# Mutations at the interface of a minibinder and a reverse transcriptase

The target was a reverse transcriptase from Eupercaria.

Target sequence: MEREMGRRIGAAGVVLQSLYRTVVTKRELSQKAKLSVYRAIFVPTLTYGHEGWVMTERTRSRIQAAEMGFLRRVAGVSLRDKVKSSVIREGLGVEPLLLRVGRSQLRWFGHLVRMPPGCLPREVFQARPAGKRPRGRPRTRWRDYISSLAWERLGIPQSELVDVTREKEVWGSLLELLPPRPDHG

Starting minibinder: MKTFEELYKIYKEILEEIYKRLGVEELEKFIPKSAPIEILESYIKKLKEMKKVLELVEKEIKENQ

In silico complex, binder last:
Amino acid sequence: MEREMGRRIGAAGVVLQSLYRTVVTKRELSQKAKLSVYRAIFVPTLTYGHEGWVMTERTRSRIQAAEMGFLRRVAGVSLRDKVKSSVIREGLGVEPLLLRVGRSQLRWFGHLVRMPPGCLPREVFQARPAGKRPRGRPRTRWRDYISSLAWERLGIPQSELVDVTREKEVWGSLLELLPPRPDHG
Amino acid sequence: MKTFEELYKIYKEILEEIYKRLGVEELEKFIPKSAPIEILESYIKKLKEMKKVLELVEKEIKENQ
């Protein structure tokens, strides 16, 4: 599991580096064009295939670093300028990428809940590492992570989560109507 | 109305074209054939938008050189 996740992050990283070198640094491109690449290519590439991951502090930091590396270049702002990430996002009209990732994970969860039993590979929603348990704190299970995320973003208790997600149109509307959480800064 | 198999072929073709343009060798991000058709339709829409944006960017670079 972790080695497979590492390979997928690495592959996404190659695409993101290509976009960084070929698009973000090009002076021939307007800010509007760079934002179009951000929204249409960068964000989906980074979020593709990670819907079933448990976001750790390290993974969150990596995603935020990639997000802000891209957006600061689009805005023409360096780290030396000490402009807050929230100001850059607001000026460009983009939501925090982690909030968008969370929405993507909740949408994917709805699809999994509505799938017929036995149609998905076991590793899609019930993957567990085989072998000895590592020392230290146990890994957060994906189901527990999703339940926490649904509570934080939608206010849905764990006991009601599956029933609410079975209603495809209701779930889709809830995901589209919620504003992002206020940014801490 | 297209079937799942017809949509899956379209999805695969567009994805391969985009990754080729970006110089990516890995194509392991295909949607499982057991996925709901609406997920597949959503990803096709995203891939078509990616392709359109790449074309517009290439055009803008040429025009502003």

All structures and binding effects reported here, however plausible, were computed rather than measured.

## The binder's loop and second helix

The first variant combined F30->H and M50->I. In the starting design, the initial reference, the backbone of loop residue F30 hydrogen-bonded to target Y48, and M50 in the second helix lay against target I41 and P44. Predicted affinity after these mutations stood far below that of the reference. No reliable pose emerged, so the cause could not be traced to either position.

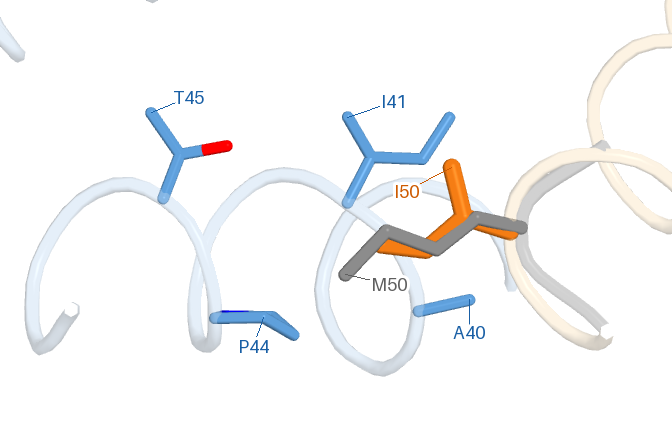
M50->I near target I41 and P44, with the old side chain gray, the new one orange and target residues blue. Throughout, dashed lines are the polar contacts of just the one model drawn; some don't hold up in repeat predictions, and the text doesn't count them.

E60->P replaced a second-helix glutamate that touched target L29 and hydrogen-bonded to target S30, including its backbone. This mutant showed diminished predicted binding and could not be placed with confidence. Proline cannot reproduce those hydrogen bonds and may also have distorted the helix.

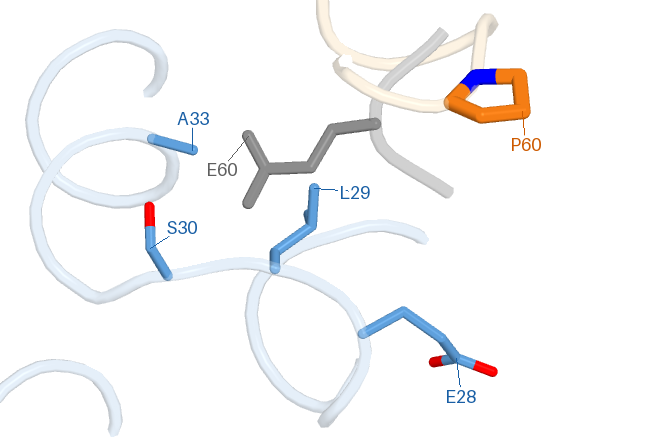
E60->P laid onto the earlier pose, near target E28, L29 and S30.

## The first helix

Y11->M removed a tyrosine that hydrogen-bonded to target Y48. For this binder, the mutation helped predicted binding, and the variant became the reference. M11 had no persistent target contact, but binder L22 gained target L19 and binder F30 gained target T45. Binder K29 lost its contacts with target Y48, and binder I39 lost target H111. The benefit may have been indirect, with the loop settling differently against the target.

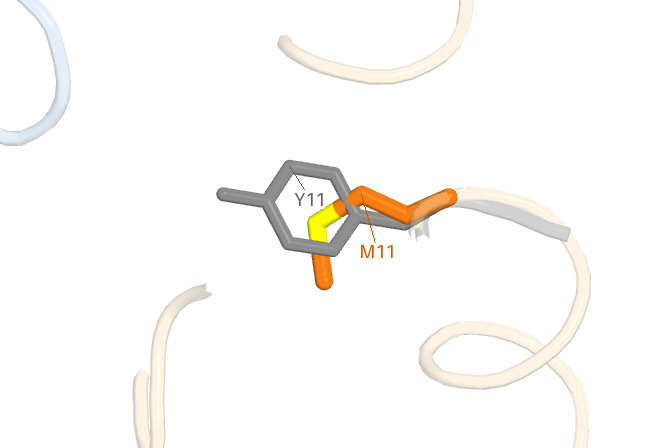
Y11->M, with the old binder laid onto the new pose and no target residue close enough to draw.

Y19->E was paired with L40->I in the second helix. Y19 rested on target V15, whereas L40 had no regular partner. If both were made, modelled binding was likely to be poorer. Neither new residue held a contact, although binder V24 picked up target V14. A charged glutamate was probably a poor substitute for a ring beside a nonpolar valine, though L40->I may have contributed.

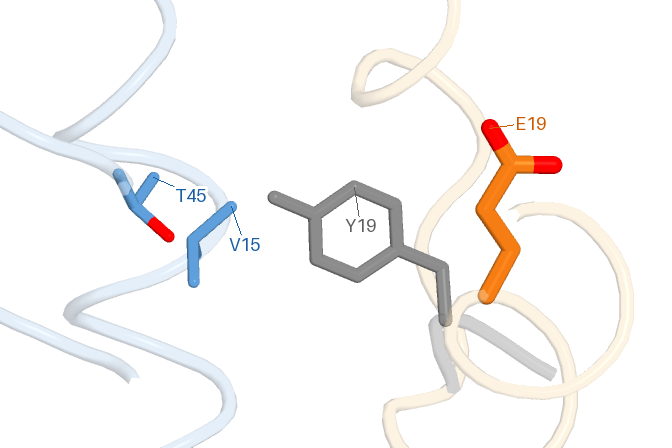
Y19->E near target V15 and T45.

## The C-terminal end and the loop

E38->D and I61->Y altered opposite ends of the second helix. E38 had no lasting contact, and I61 lay against target E28 and L29. When both were introduced, predicted binding improved, and this variant became the reference. D38 only grazed target H111, while Y61 kept both partners and added target K26. Binder V24 also gained target V14. The larger ring plausibly covered more of the target's loop, but neither mutation was tested alone.

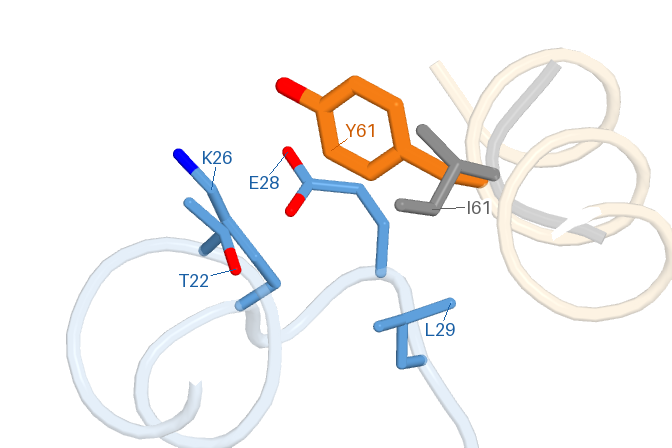
I61->Y near target K26, E28 and L29.

K29->M changed a loop lysine that touched target A11. In the model, this variant seemed to bind less strongly than the reference. M29 moved onto target Y48, binder L27 reached target A11, and binder Y43 hydrogen-bonded to target E51. However, binder F30 lost target T45 and Y48, and binder P32 also lost target Y48. Methionine may have competed with its neighbors for that ring.

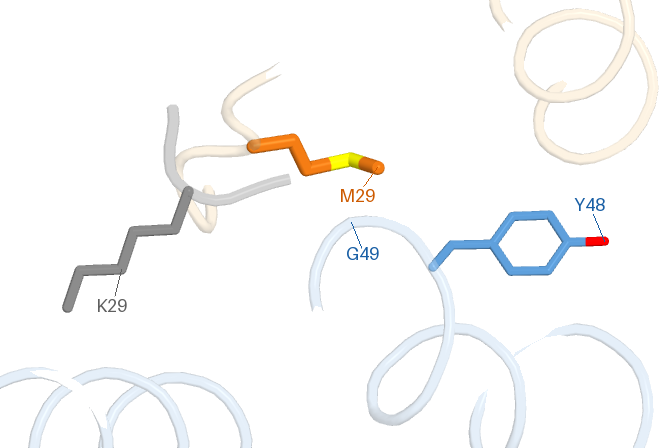
K29->M near target Y48 and G49, with the old binder laid onto the new pose.

S42->E and Y61->L changed a second-helix serine with no stable partner and the tyrosine covering target K26, E28 and L29. Predicted affinity afterward stood below that of the reference. E42 made no stable contact either, and L61 lost target E28. Binder P36 gained target W108 and binder D38 hydrogen-bonded to target H111, but these gains apparently did not compensate.

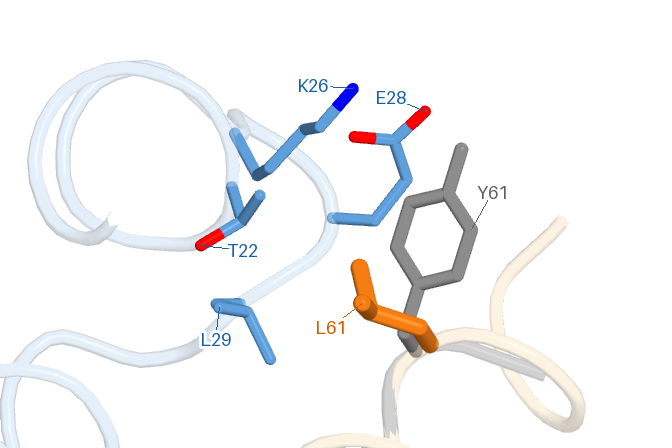
Y61->L, from the variant with S42->E, near target K26, E28 and L29.

Y61->L was next combined with E28->P, at a binder loop position without a persistent contact. This mutant's predicted binding was greatly diminished. L61 again lacked target E28, and P28 found no partner. Binder F30 lost target T45 and binder P32 lost target Y48, suggesting that proline had constrained the loop unfavorably.

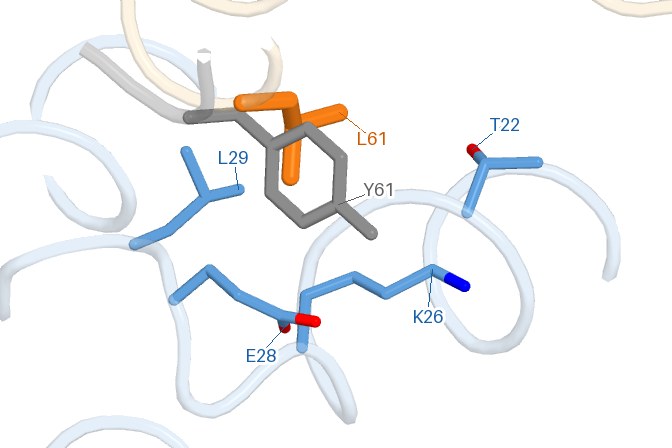
Y61->L, from the variant with E28->P, near target K26, E28 and L29.

Another variant joined K29->M, at the contact with target A11, to Y61->L, at the contact with the target's loop. For this binder, the pair severely hindered predicted binding. M29 again settled on target Y48 and binder L27 on target A11, while binder F30 lost target T45 and Y48 and binder V24 lost target V14. L61 retained only target K26 and L29. The decline exceeded that for K29->M alone, pointing to a separate cost for replacing the tyrosine.

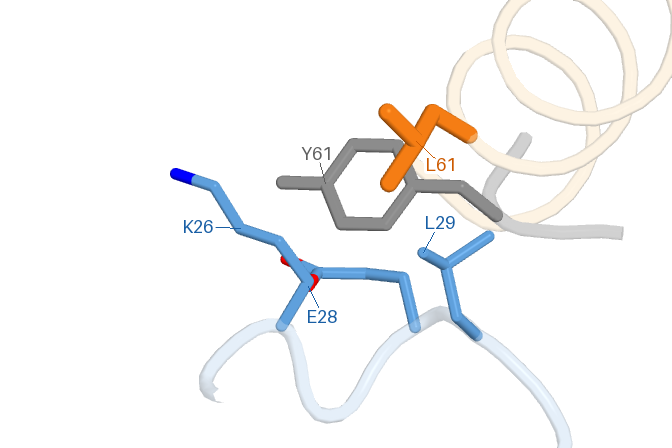
Y61->L, from the variant with K29->M, near target K26, E28 and L29.

## The surface around target Y48

F30->I was paired with N64->K near the C-terminus. In the reference, F30 nestled among target A11, A12, V15, T45 and Y48, and N64 touched target E28 and hydrogen-bonded to its backbone. With both mutations, modelled binding was likely to be poorer. K64 preserved the asparagine's contacts, but I30 held only target Y48, through packing and a backbone hydrogen bond. Binder Y19 also lost target V15. Isoleucine was probably too short to fill this largely nonpolar site.

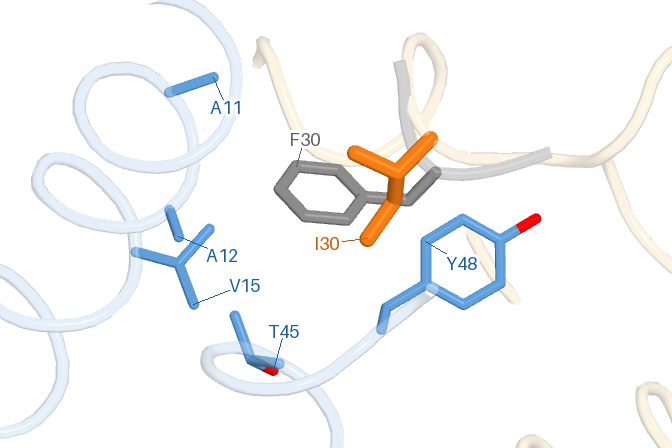
F30->I near target A11, A12, V15, T45 and Y48.

L22->A and F30->W changed that same phenylalanine and a first-helix leucine that touched target L19 and made a backbone hydrogen bond to target S18. When they were introduced, predicted binding declined sharply. A22 scarcely reached target S18. W30 kept target A11, A12 and Y48 and added R8, but lost V15 and T45. Binder Y19 and P32 lost target V15 and Y48, respectively. An oversized ring and a shortened leucine could both have loosened the fit.

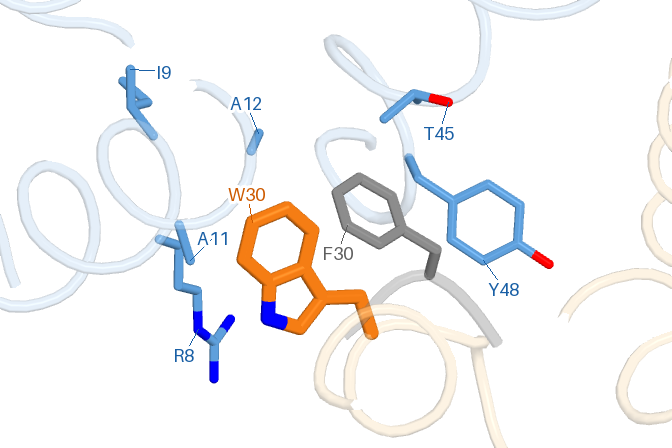
F30->W near target R8, A11, A12 and Y48, with the old binder laid onto the new pose.

I39->D and Y43->Q altered the second helix where I39 met target W108 and H111 and Y43 met target Y48. This variant appeared, by prediction, to bind less strongly than the reference. D39 held no contact, Q43 only brushed target Y48, and binder F30 lost that residue. Smaller polar side chains probably covered these aromatic rings poorly.

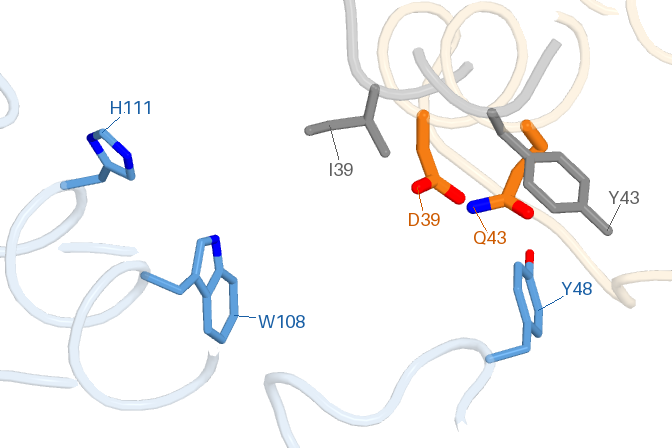
I39->D and Y43->Q near target Y48, W108 and H111.

F30->R and D38->G replaced the phenylalanine beside target A11, A12, V15, T45 and Y48 and the aspartate grazing target H111. Predicted affinity after the pair stood below that of the reference. R30 engaged only target Y48, by packing and a backbone hydrogen bond, and G38 had no regular contact. A charged side chain likely suited the nonpolar site poorly, and glycine may have weakened the helix.

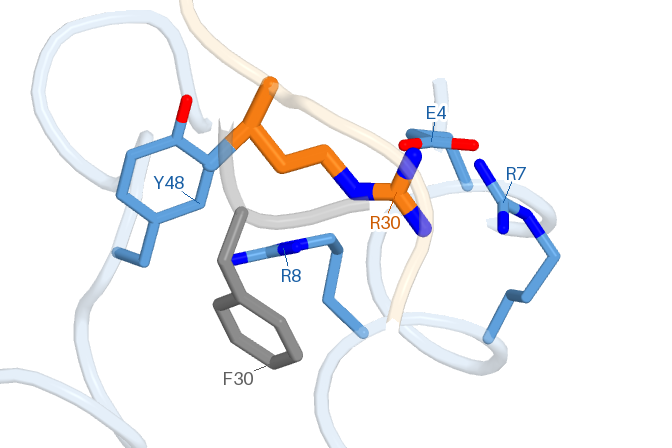
F30->R near target R7, R8 and Y48, with the old binder laid onto the new pose.

## The second helix at target L29 and S30

I39->L and E60->R changed the isoleucine on target W108 and H111 and the glutamate on target L29 and S30. This mutant had greatly diminished predicted binding and no dependable pose. Replacing a hydrogen-bond acceptor with a donor at position 60 was the likelier cause, although I39->L was not tested separately.

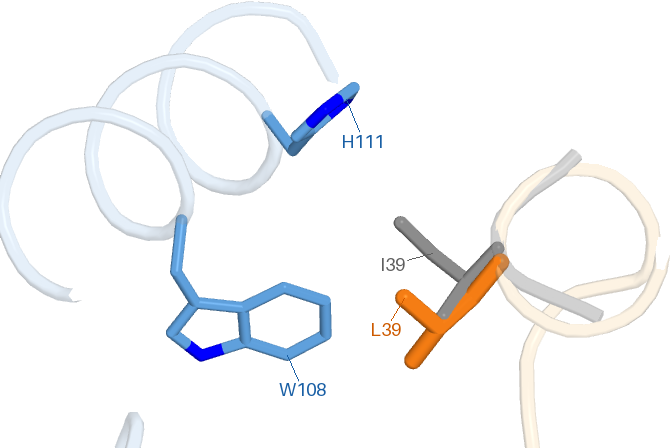
I39->L laid onto the earlier pose, near target W108 and H111.

E60->I and Y61->I replaced adjacent residues that together contacted target K26, E28, L29 and S30. For this binder, they strongly hindered predicted binding. I60 kept target L29 but lost both hydrogen bonds, and I61 lost target E28. Binder N64 lost its hydrogen bond to that residue, while binder F30 and L54 lost target Y48 and I41, respectively. Nonpolar packing alone apparently could not secure this end.

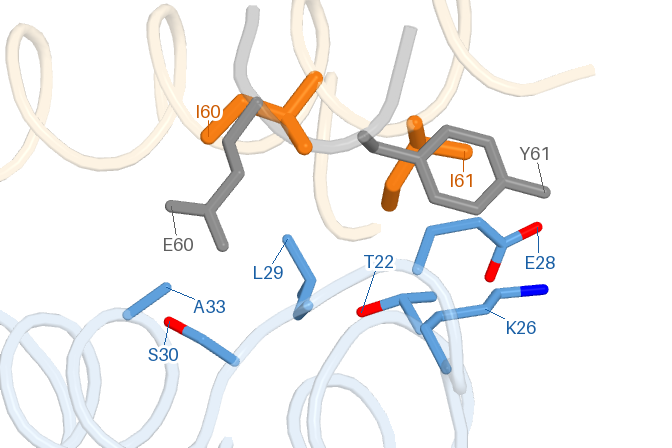
E60->I and Y61->I near target K26, E28, L29 and S30.

E60->D shortened the side chain hydrogen-bonded to target S30 by one carbon while keeping its charge. If this mutation was made, modelled binding was likely to be far poorer. No trustworthy pose was obtained. Charge alone was evidently insufficient, perhaps because aspartate could not reach the serine.

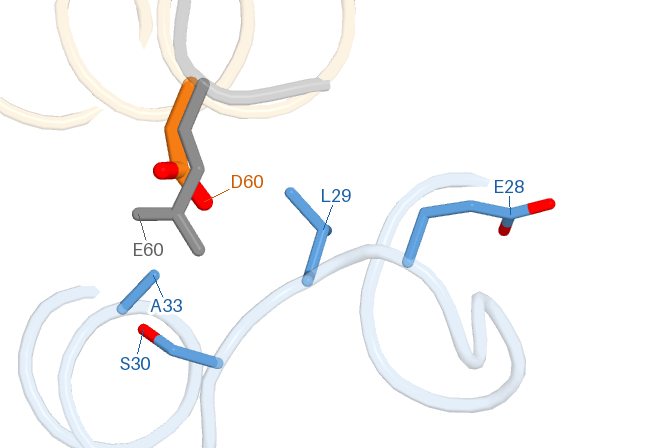
E60->D near target L29, S30 and A33.

V57->I was then combined with E60->D. Both original residues touched target L29, and E60 also bonded to target S30. When the pair was introduced, predicted binding declined steeply, and the pose was again uncertain. E60->D alone had done as much, so the effect of V57->I remained unknown.

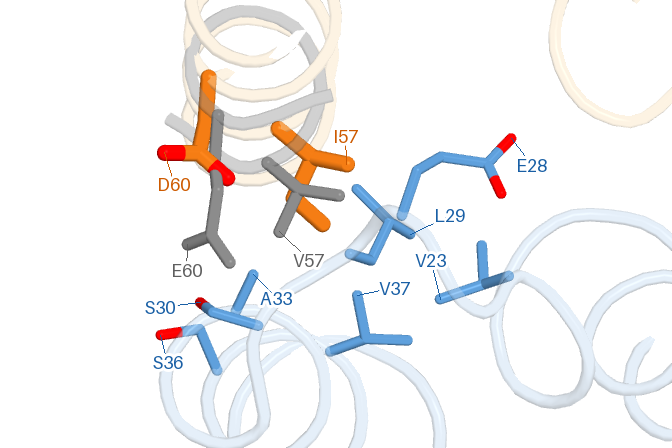
V57->I and E60->D near target L29, S30 and A33.

## The first helix and adjoining loop

I18->V in the first helix was paired with L27->F in the loop. Neither original residue had a persistent target contact. The variant seemed, in the model, to bind more strongly than the reference, and it was carried forward. Neither new residue held a contact, and binder L54 lost target I41, so the contacts did not explain the gain.

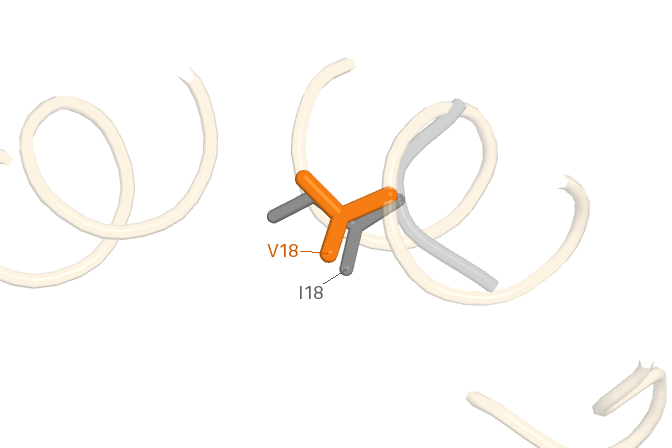
I18->V, with no target residue close enough to draw.

## The interface as a whole

The best design carried Y11->M, I18->V, L27->F, E38->D and I61->Y. It had a confidently modelled interface and was predicted to bind far better than the starting design.

Final minibinder: MKTFEELYKIMKEILEEVYKRLGVEEFEKFIPKSAPIDILESYIKKLKEMKKVLELVEKEYKENQ

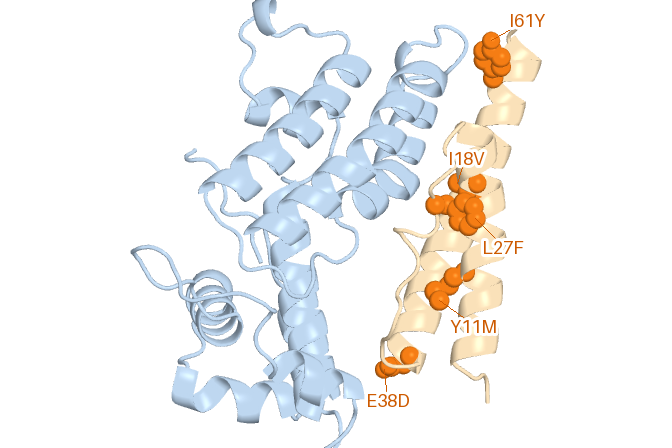
The final complex, with the target pale blue, the binder pale orange and side chains that differ from the start as orange spheres.

The predictions favored a binder that held the target's loop with both hydrogen bonds and packing. Binder position 60 needed the reach and acceptor group of glutamate at target S30, and tyrosine was preferred at 61, beside target K26 and E28.

Around target A11, A12, V15, T45 and Y48, they favored phenylalanine at binder position 30. Every variant replacing it fared worse, although each carried a second mutation. Lysine was preferred to methionine at binder position 29, where it finally made a backbone hydrogen bond with target R8, and methionine to tyrosine at binder position 11. Paired mutations gave weaker support for nonpolar or aromatic side chains at binder positions 19, 22, 39 and 43, facing target V15, L19, W108 and Y48, respectively. Binder M50, V53 and V57 supplied further nonpolar packing, but their individual contributions were untested.

The predictions argued against shortening or replacing binder E60, exchanging binder Y61 for an aliphatic residue, placing charges against the target's nonpolar patches, and adding contacts that pulled binder F30 from its site.